Our starting design is a 90-residue helical minibinder, set against the bacterial Fe(3+) import ATP-binding protein FbpC 2.

The target: MLTVENLALHGVKPLSFDLEAGDCLAVAGPSGSGKTLLLRALSDLDPVTGNIYLNGRERTDFNGPEWRTHIRYFAAEPAWWDETARPHIPQTNAAEPMIEKLGLAAKLLDRPIRELSTGERQRLALLRGLADDPDVILLDEPTSALDAEARSRVEALILAALGQGKCVILVTHDGDQAKRLAKRKLVLGESEPRFEKI

The starting binder: FRSILDDVRENMDDDGYREVLGLVLDVPDAASADAARRRLWRITAATRSHGLEMMAQAVDDMAQQPRYATPRAFRDAVRRMVLHQRRLAR

Structure prediction before any mutation:
């Protein structure tokens, strides 16, 4: 369960909301409306004022690295710091089955990342992060470069995570995707942020 | 054998070099790593360098992985990334 109280984002009125275990919150709004700022603040990548609680424990009771073992941000354009994907992937039992579920050929792990498609990089970044088994999954346009089949595979992984009691926040411009995965939406970009049932 | 400082100096040639030096030299613990990471983002905004922006995003992604949670592990990962970027520039 994620609890957010008076989270102050630049250019956005303070946000307060709860996200229950197994629930997904969709986030929509125009470019520059604060969607990425929200996700970065929740993962303690950017400094923020306000209170964030994970299962009743306040963020300030964690150091940054400890907090991020529980709350993981997936950037719209994932970055890499080695030539191939394999050095980035946790050596866990969860990683191997996830390669197949994402529709990836295992040999892609050993190809130069510069030779991979944007969609392959997006799915490998999901593998990289989900293999660490975070409790809260913050997704910034995770399927934007994917065809319908690859998107369906990613959405199936998100649904499985929700079924395991994970929390998900999904930034997407695809209203149908939001309806498939979430029961409510936060709309940013107007004078007041608002929540809608979907 | 070369120091991390010498390697960074030889692979960077602008104001980004001085601030990447700050990241490498000022990461003794988790709090220092976060401060250095946020400074790198400010540099990318000022210089509008895509290469520095991608480096800053990579440092953010490292900061989210449990294996880089200690200051030493984080510093070693950043050093290795800088050395990798040098090889790509050849």
């Amino acid at each position: 369960m994620l609890t957010v109280e008076n989270l102050a984002l630049h250019g956005v009125k303070p946000l307060s909301f709860d996200l229950e275990a197994g629930d997904c919150l969709a986030v929509a709004g125009p470019s520059g409306s604060g969607k990425t700022l929200l996700l970065r603040a929740l993962s303690d990548l950017d400094p923020v004022t306000g209170n964030i609680y994970l299962n009743g424990r306040e963020r300030t009771d964690f150091n940054g690295p400890e907090w991020r073992t529980h709350i993981r941000y997936f950037a719209a354009e994932p970055a890499w710091w080695d030539e191939t994907a394999r050095p980035h992937i946790p050596q866990t039992n969860a990683a191997e089955p996830m390669i197949e579920k994402l529709g990836l050929a295992a040999k892609l792990l050993d190809r130069p990342i510069r030779e991979l498609s944007t969609g392959e990089r997006q799915r490998l970044a999901l593998l990289r992060g989900l293999a660490d088994d975070p409790d809260v999954i913050l997704l910034d346009e995770p399927t934007s470069a994917l065809d319908a089949e690859a998107r369906s595979r990613v959405e199936a992984l998100i649904l499985a995570a929700l079924g395991q009691g994970k929390c998900v926040i999904l930034v997407t411009h695809d209203g149908d995707q939001a309806k498939r995965l979430a029961k409510r939406k936060l709309v940013l970009g107007e004078s007041e942020p608002r929540f809608e049932k979907i | 054998f070369r120091s991390i400082l010498d390697d960074v100096r030889e692979n960077m040639d602008d104001d980004g070099y001085r601030e990447v030096l700050g990241l490498v030299l000022d990461v003794p613990d988790a709090a220092s790593a976060d401060a250095a990471r946020r400074r790198l983002w400010r540099i990318t905004a000022a210089t509008r360098s895509h290469g520095l922006e991608m480096m800053a995003q990579a440092v953010d992604d490292m900061a989210q992985q449990p294996r880089y949670a200690t200051p030493r592990a984080f510093r070693d990962a950043v050093r290795r990334m800088v050395l990798h970027q040098r090889r790509l520039a050849r």

Every structure and effect here is a model's prediction, plausible but untested by experiment.

The binder leans on its third and fourth helices and the following loop. Asp60 and Asp61 pair with target Arg40 and Arg128, Gln64 reaches the backbone of target Tyr73, and several side chains gather around target Trp81. Residues are the binder's unless marked as the target's. Each step starts from the best design so far, the parent.

## Step 1: Gln65Glu and Arg67Lys

We begin in the loop, where Gln65 touches target Trp81 and Arg128, and Arg67 hydrogen-bonds to the target backbone at Pro87 and His88. The swaps leave the modelled interface about level, so the parent stays. Glu65 gains salt bridges to target Arg72 and Arg128, perhaps offset by nearby target Asp132 and by Lys67 losing the His88 bond.

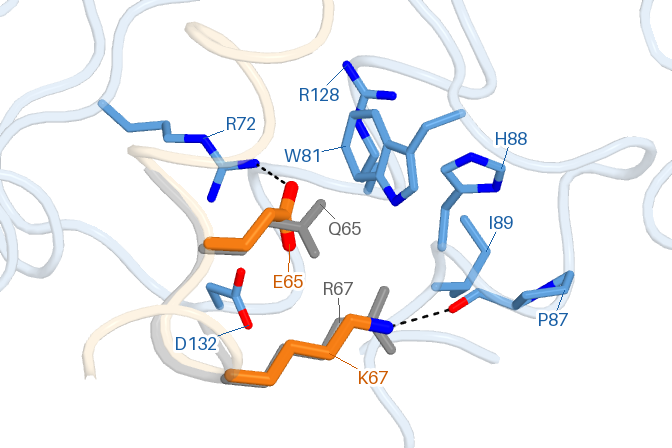
Gln65Glu and Arg67Lys, with old side chains gray and new ones orange, near target Arg72, His88 and Arg128 in blue. Here and below, any dashes link polar atoms that lie close in one sampled model; the text counts only contacts that most of the models share.

## Step 2: Gln64Trp and Pro66Gln

Gln64 nestles among target Leu45, Arg72 and Tyr73, while Pro66 meets target Thr69 and Asp132. The pair is computed to be strongly unfavorable. No reliable bound arrangement emerges; tryptophan may simply be too large.

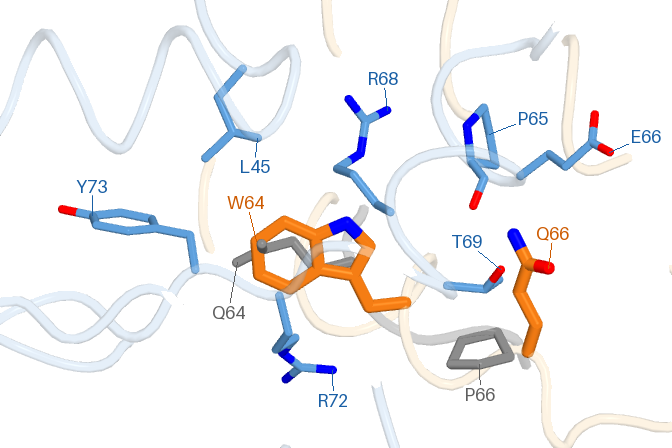
Gln64Trp and Pro66Gln near target Leu45, Thr69 and Tyr73.

## Step 3: Asp34Tyr and His50Asn

Asp34 pairs with target Arg68, and His50 grazes target Glu77. The modelled interface deteriorates. Tyr34 lies along target Leu45 to Pro47, and Asn50 finds no lasting partner. The new packing may not repay the lost contacts.

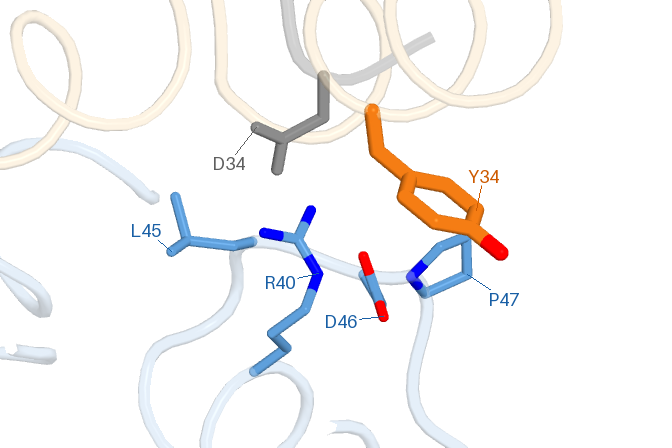
Asp34Tyr near target Leu45 and Pro47, with the old binder overlaid on the new pose.

## Step 4: Glu53Arg and Arg86Trp

Neither original residue holds a steady target contact. The swaps are predicted to stabilize the complex, and both enter the parent. The new side chains also stay free, though Gln57 now meets target Ala75 and Ala79. Any benefit seems indirect.

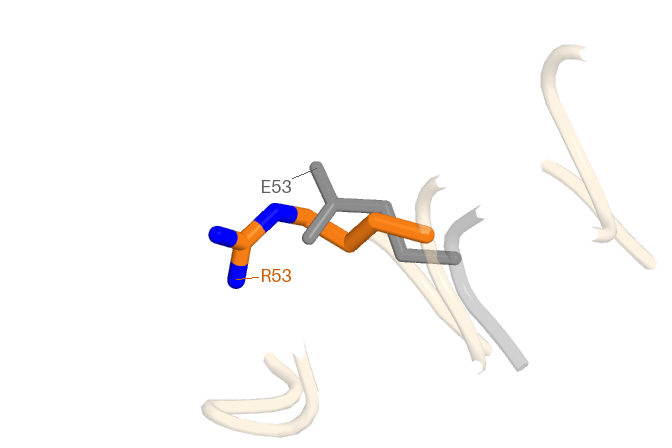
Glu53Arg, with no target residue near enough to draw.

## Step 5: Arg37Ile and Asp60Leu

Arg37 hydrogen-bonds to the backbone of target Leu45, and Asp60 pairs with target Arg40. The result is computed to be unfavorable. Both replacements only brush the target, probably surrendering polar bonds for too little packing.

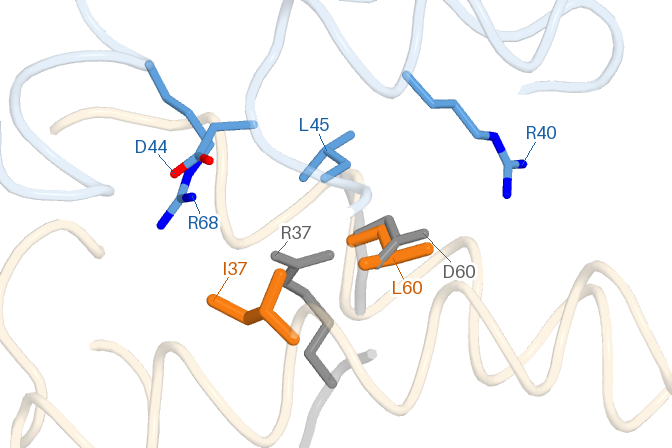
Arg37Ile and Asp60Leu near target Arg40, Leu45 and Arg68.

## Step 6: Gln64Asn and Ala69Leu

Gln64 bonds to the backbone of target Tyr73, while Ala69 skims target Pro65. Here the modelled interface deteriorates sharply. Leu69 rests on that proline, but Asn64 retains only target Arg72. One carbon shorter, its amide likely falls short of the backbone.

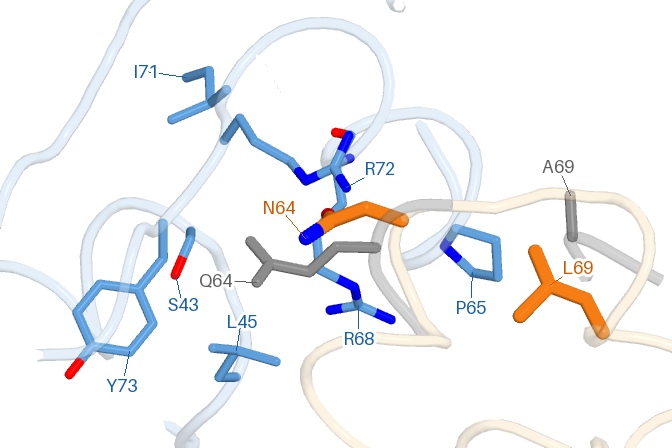
Gln64Asn and Ala69Leu near target Pro65, Arg72 and Tyr73.

## Step 7: Arg38Lys and Tyr68Leu

Arg38 pairs with target Asp44 and bonds to the nearby backbone; Tyr68 hydrogen-bonds to target Trp81. These swaps are predicted to destabilize the complex. Lys38 keeps the salt bridge without the backbone bonds, and Leu68 disengages. Either loss could be responsible.

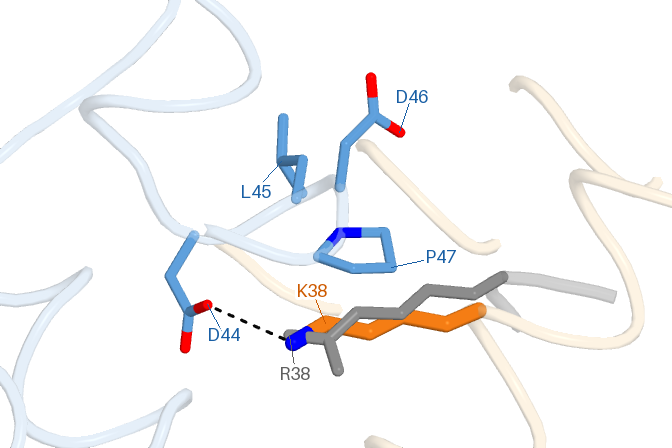
Arg38Lys beside target Asp44 through Pro47.

## Step 8: Gln64Tyr and Gln65Trp

These glutamines sit against target Tyr73 and Trp81, respectively. Two aromatic rings are computed to be highly unfavorable. Tyr64 still bonds to the target backbone, while Trp65 moves to target His88 through Pro90. Their bulk may disturb the fit, since packing is lost elsewhere.

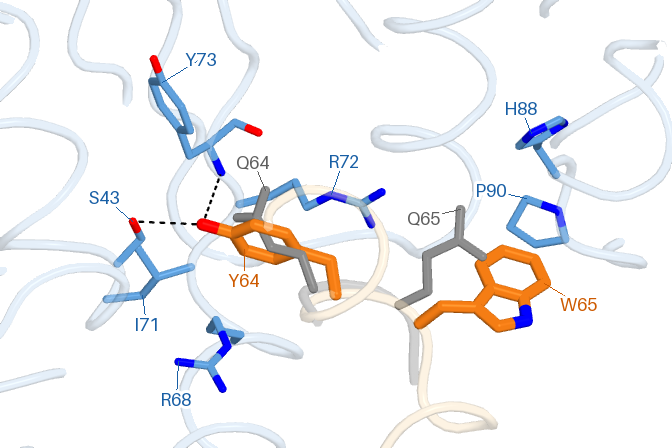
Gln64Tyr and Gln65Trp near target Tyr73, His88 and Pro90.

## Step 9: Ala58Thr and Asp60Met

Ala58 lightly touches target Ala79 to Trp81, and Asp60 pairs with target Arg40. The modelled interface deteriorates badly. Both newcomers pack against the target, but methionine cannot form the salt bridge, a likely cost shared with step 5.

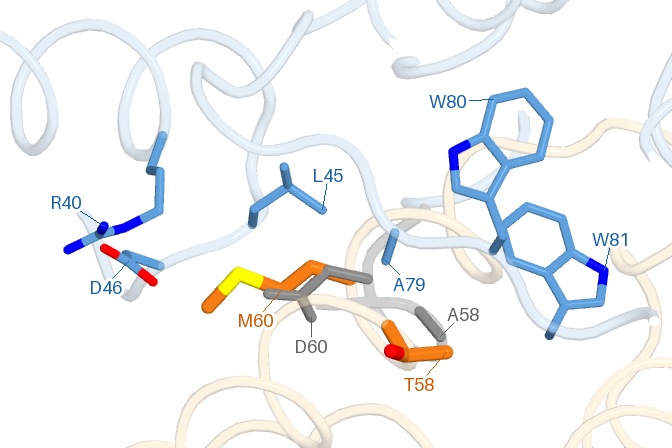
Asp60Met and Ala58Thr near target Arg40, Ala79 and Trp81.

## Step 10: Ala30Arg and Asp34Ala

Ala30 touches target Pro65, and Asp34 pairs with target Arg68. The combination is predicted to destabilize the complex. Arg30 pairs with target Asp44, and Ala34 meets target Asp46 and Pro47. Losing Asp34's bridge and a hydrogen bond from Arg38 may outweigh these gains.

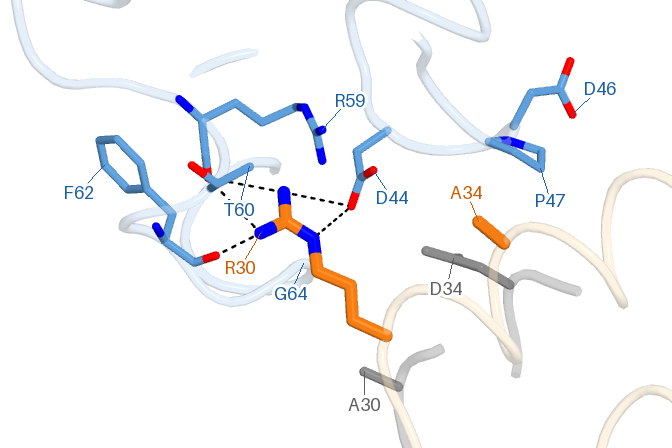
Ala30Arg and Asp34Ala near target Asp44, Pro47 and Arg59, with the old binder overlaid on the new pose.

## Step 11: Met62Leu and Gln64Asp

Met62 rests on target Trp81, and Gln64 on target Leu45, Arg72 and Tyr73. The change is computed to be severely unfavorable. The binder cannot be placed with confidence, leaving no contacts to interpret; aspartate, like asparagine, may be too short.

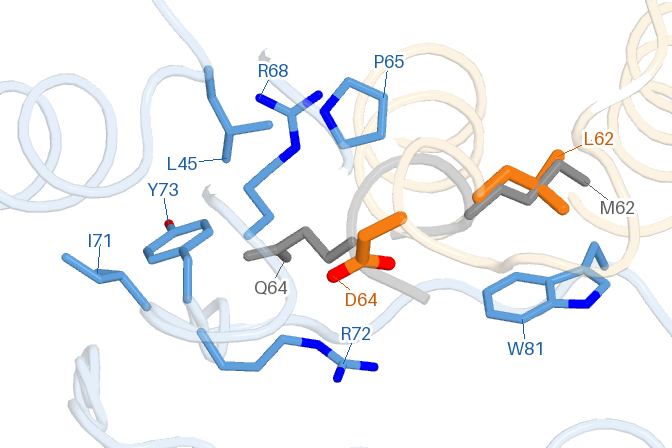
Gln64Asp and Met62Leu near target Arg72, Tyr73 and Trp81.

## Step 12: Thr47Ile and His84Arg

In this parent, neither Thr47 nor His84 steadily engages the target. The modelled interface improves, and we carry both swaps forward. Ile47 stays clear, and Arg84 merely grazes target Trp81 and Glu83. Elsewhere, Phe1 settles onto target Ile113, Arg114 and Arg121, while Asp34 loses its salt bridge, suggesting that the binder has shifted.

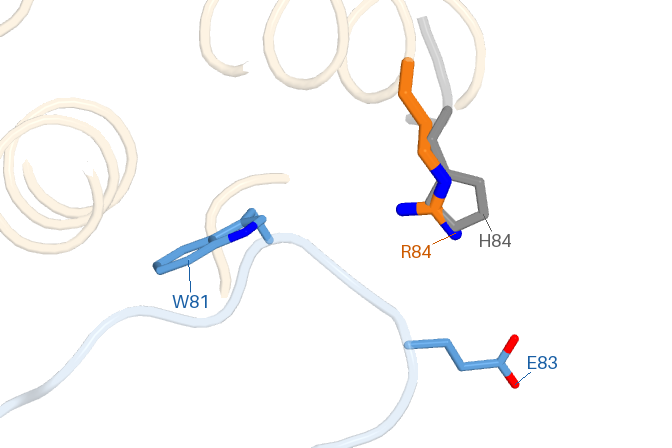
His84Arg near target Trp81 and Glu83.

## Step 13: Arg84His and Trp86Arg

Now two earlier swaps are reversed. Arg84 has only glancing contacts, and Trp86 none that last. The modelled interface is essentially unchanged, so the parent stays. Neither restored residue grips the target, which suggests that the earlier gains owe more to Arg53 and Ile47.

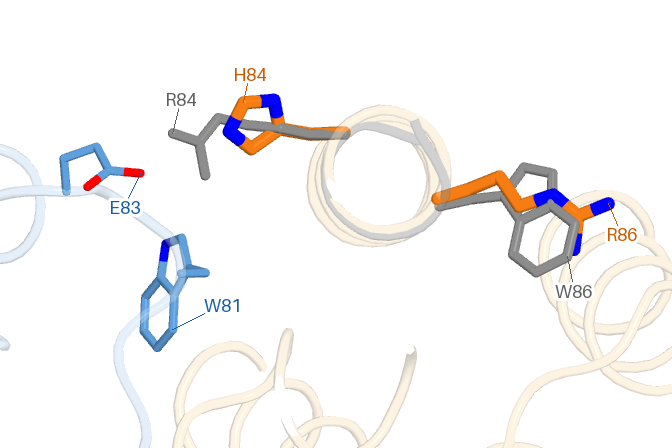
Arg84His and Trp86Arg, with target Trp81 and Glu83.

## Step 14: Gln57Phe and Gln64Val

Gln57 lies on target Pro78 and Ala79, and Gln64 still bonds to target Tyr73. The pair is computed to be unfavorable. Phe57 touches target Glu77 instead, and Val64 keeps some packing. Its side chain cannot hydrogen-bond, which probably contributes.

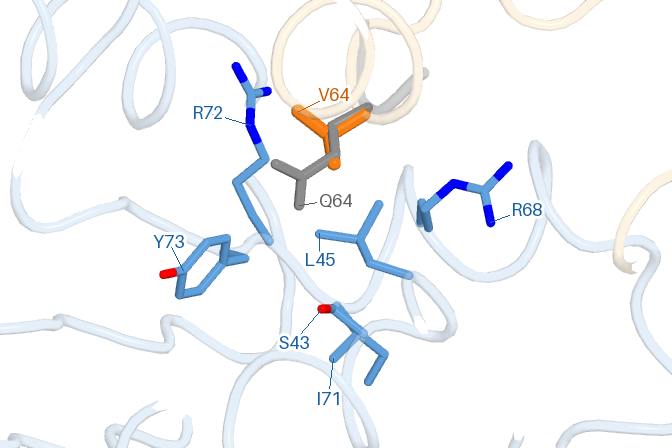
Gln64Val near target Leu45, Arg72 and Tyr73.

## Step 15: Ala33Arg and Gln65His

Ala33 meets target Asn63; Gln65 touches target Trp81 and bonds to the backbone of target His88. The swaps are predicted to destabilize the complex greatly. Arg33 makes little contact, His65 loses the backbone bond, and Phe1 leaves its patch. The shift from step 12 appears partly undone.

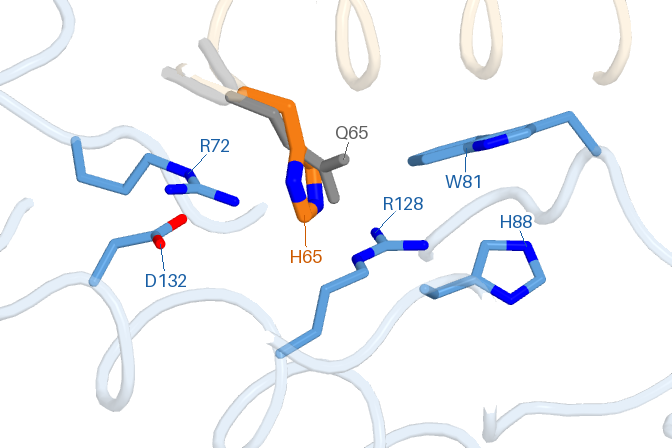
Gln65His near target Trp81, His88 and Arg128.

## Step 16: Phe1Tyr and Gln57Glu

Phe1 sits on target Ile113, Arg114 and Arg121, and Gln57 on target Pro78 and Ala79. The computed effect is roughly neutral, and neither swap is kept. Tyr1 adds target Trp80 while Glu57 loosens, so the two may cancel.

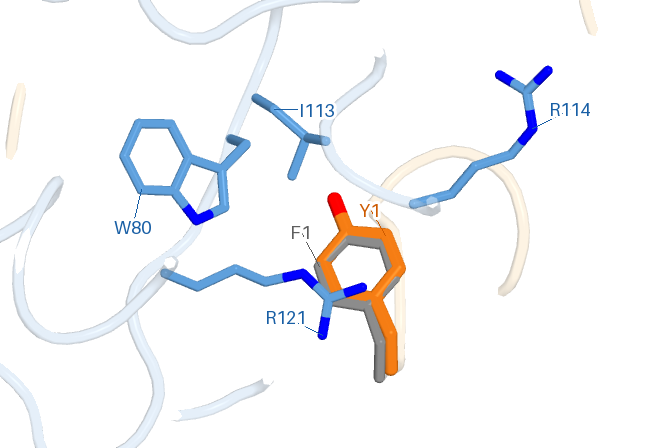
Phe1Tyr near target Trp80, Ile113, Arg114 and Arg121.

## Step 17: Phe1Asp and Ala63Val

Phe1 occupies that same patch, and Ala63's backbone bonds to target Arg68. The modelled interface holds about steady, leaving the parent in place. Asp1 bonds to target Thr118 and Arg121, and Val63 adds packing on target Arg68, plausibly making up for the missing ring.

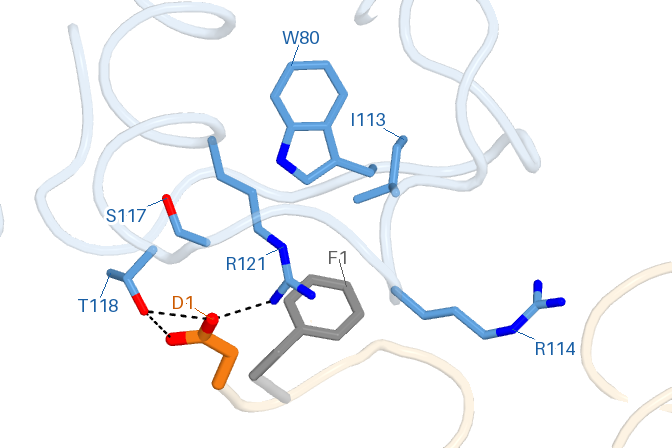
Phe1Asp near target Thr118 and Arg121.

## What this target wants

The best design comes from step 12 and carries Thr47Ile, Glu53Arg, His84Arg and Arg86Trp. Its interface is confidently modelled and computed to be far more favorable than the starting one.

Its sequence: FRSILDDVRENMDDDGYREVLGLVLDVPDAASADAARRRLWRITAAIRSHGLRMMAQAVDDMAQQPRYATPRAFRDAVRRMVLRQWRLAR

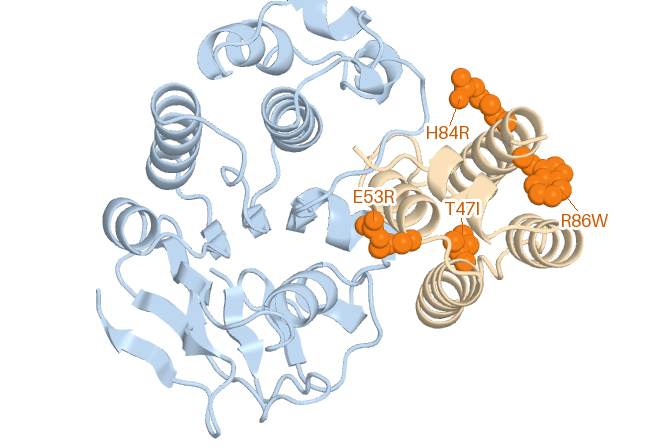
The final complex, with the target pale blue, the binder pale orange and the changed side chains as orange spheres.

The predictions favor a polar core on the fourth helix. Aspartates at 60 and 61 answer target Arg40 and Arg128, and glutamine at 64 seems to have the length and chemistry to reach the backbone of target Tyr73 without crowding. Around this core, Ile4, Met62 and Met81 give target Trp81 hydrophobic company, Trp41 covers target Leu45 to Pro47, and Arg37 pairs with target Asp44.

They also favor keeping Arg53, which pairs with target Glu77 in the final model, and Ile47, whose role direct contacts do not explain. Position 1 appears tolerant, accepting either an aromatic ring or an acid beside target Arg121.

What should we avoid? Every design that replaces Gln64, Asp60 or Asp34 fares worse in the model, as do those with a ring at 65. Because the swaps come in pairs, blame for any one remains an inference. Still, the predictions repeatedly favor keeping well-placed polar side chains over trading them for bulk or hydrophobic packing.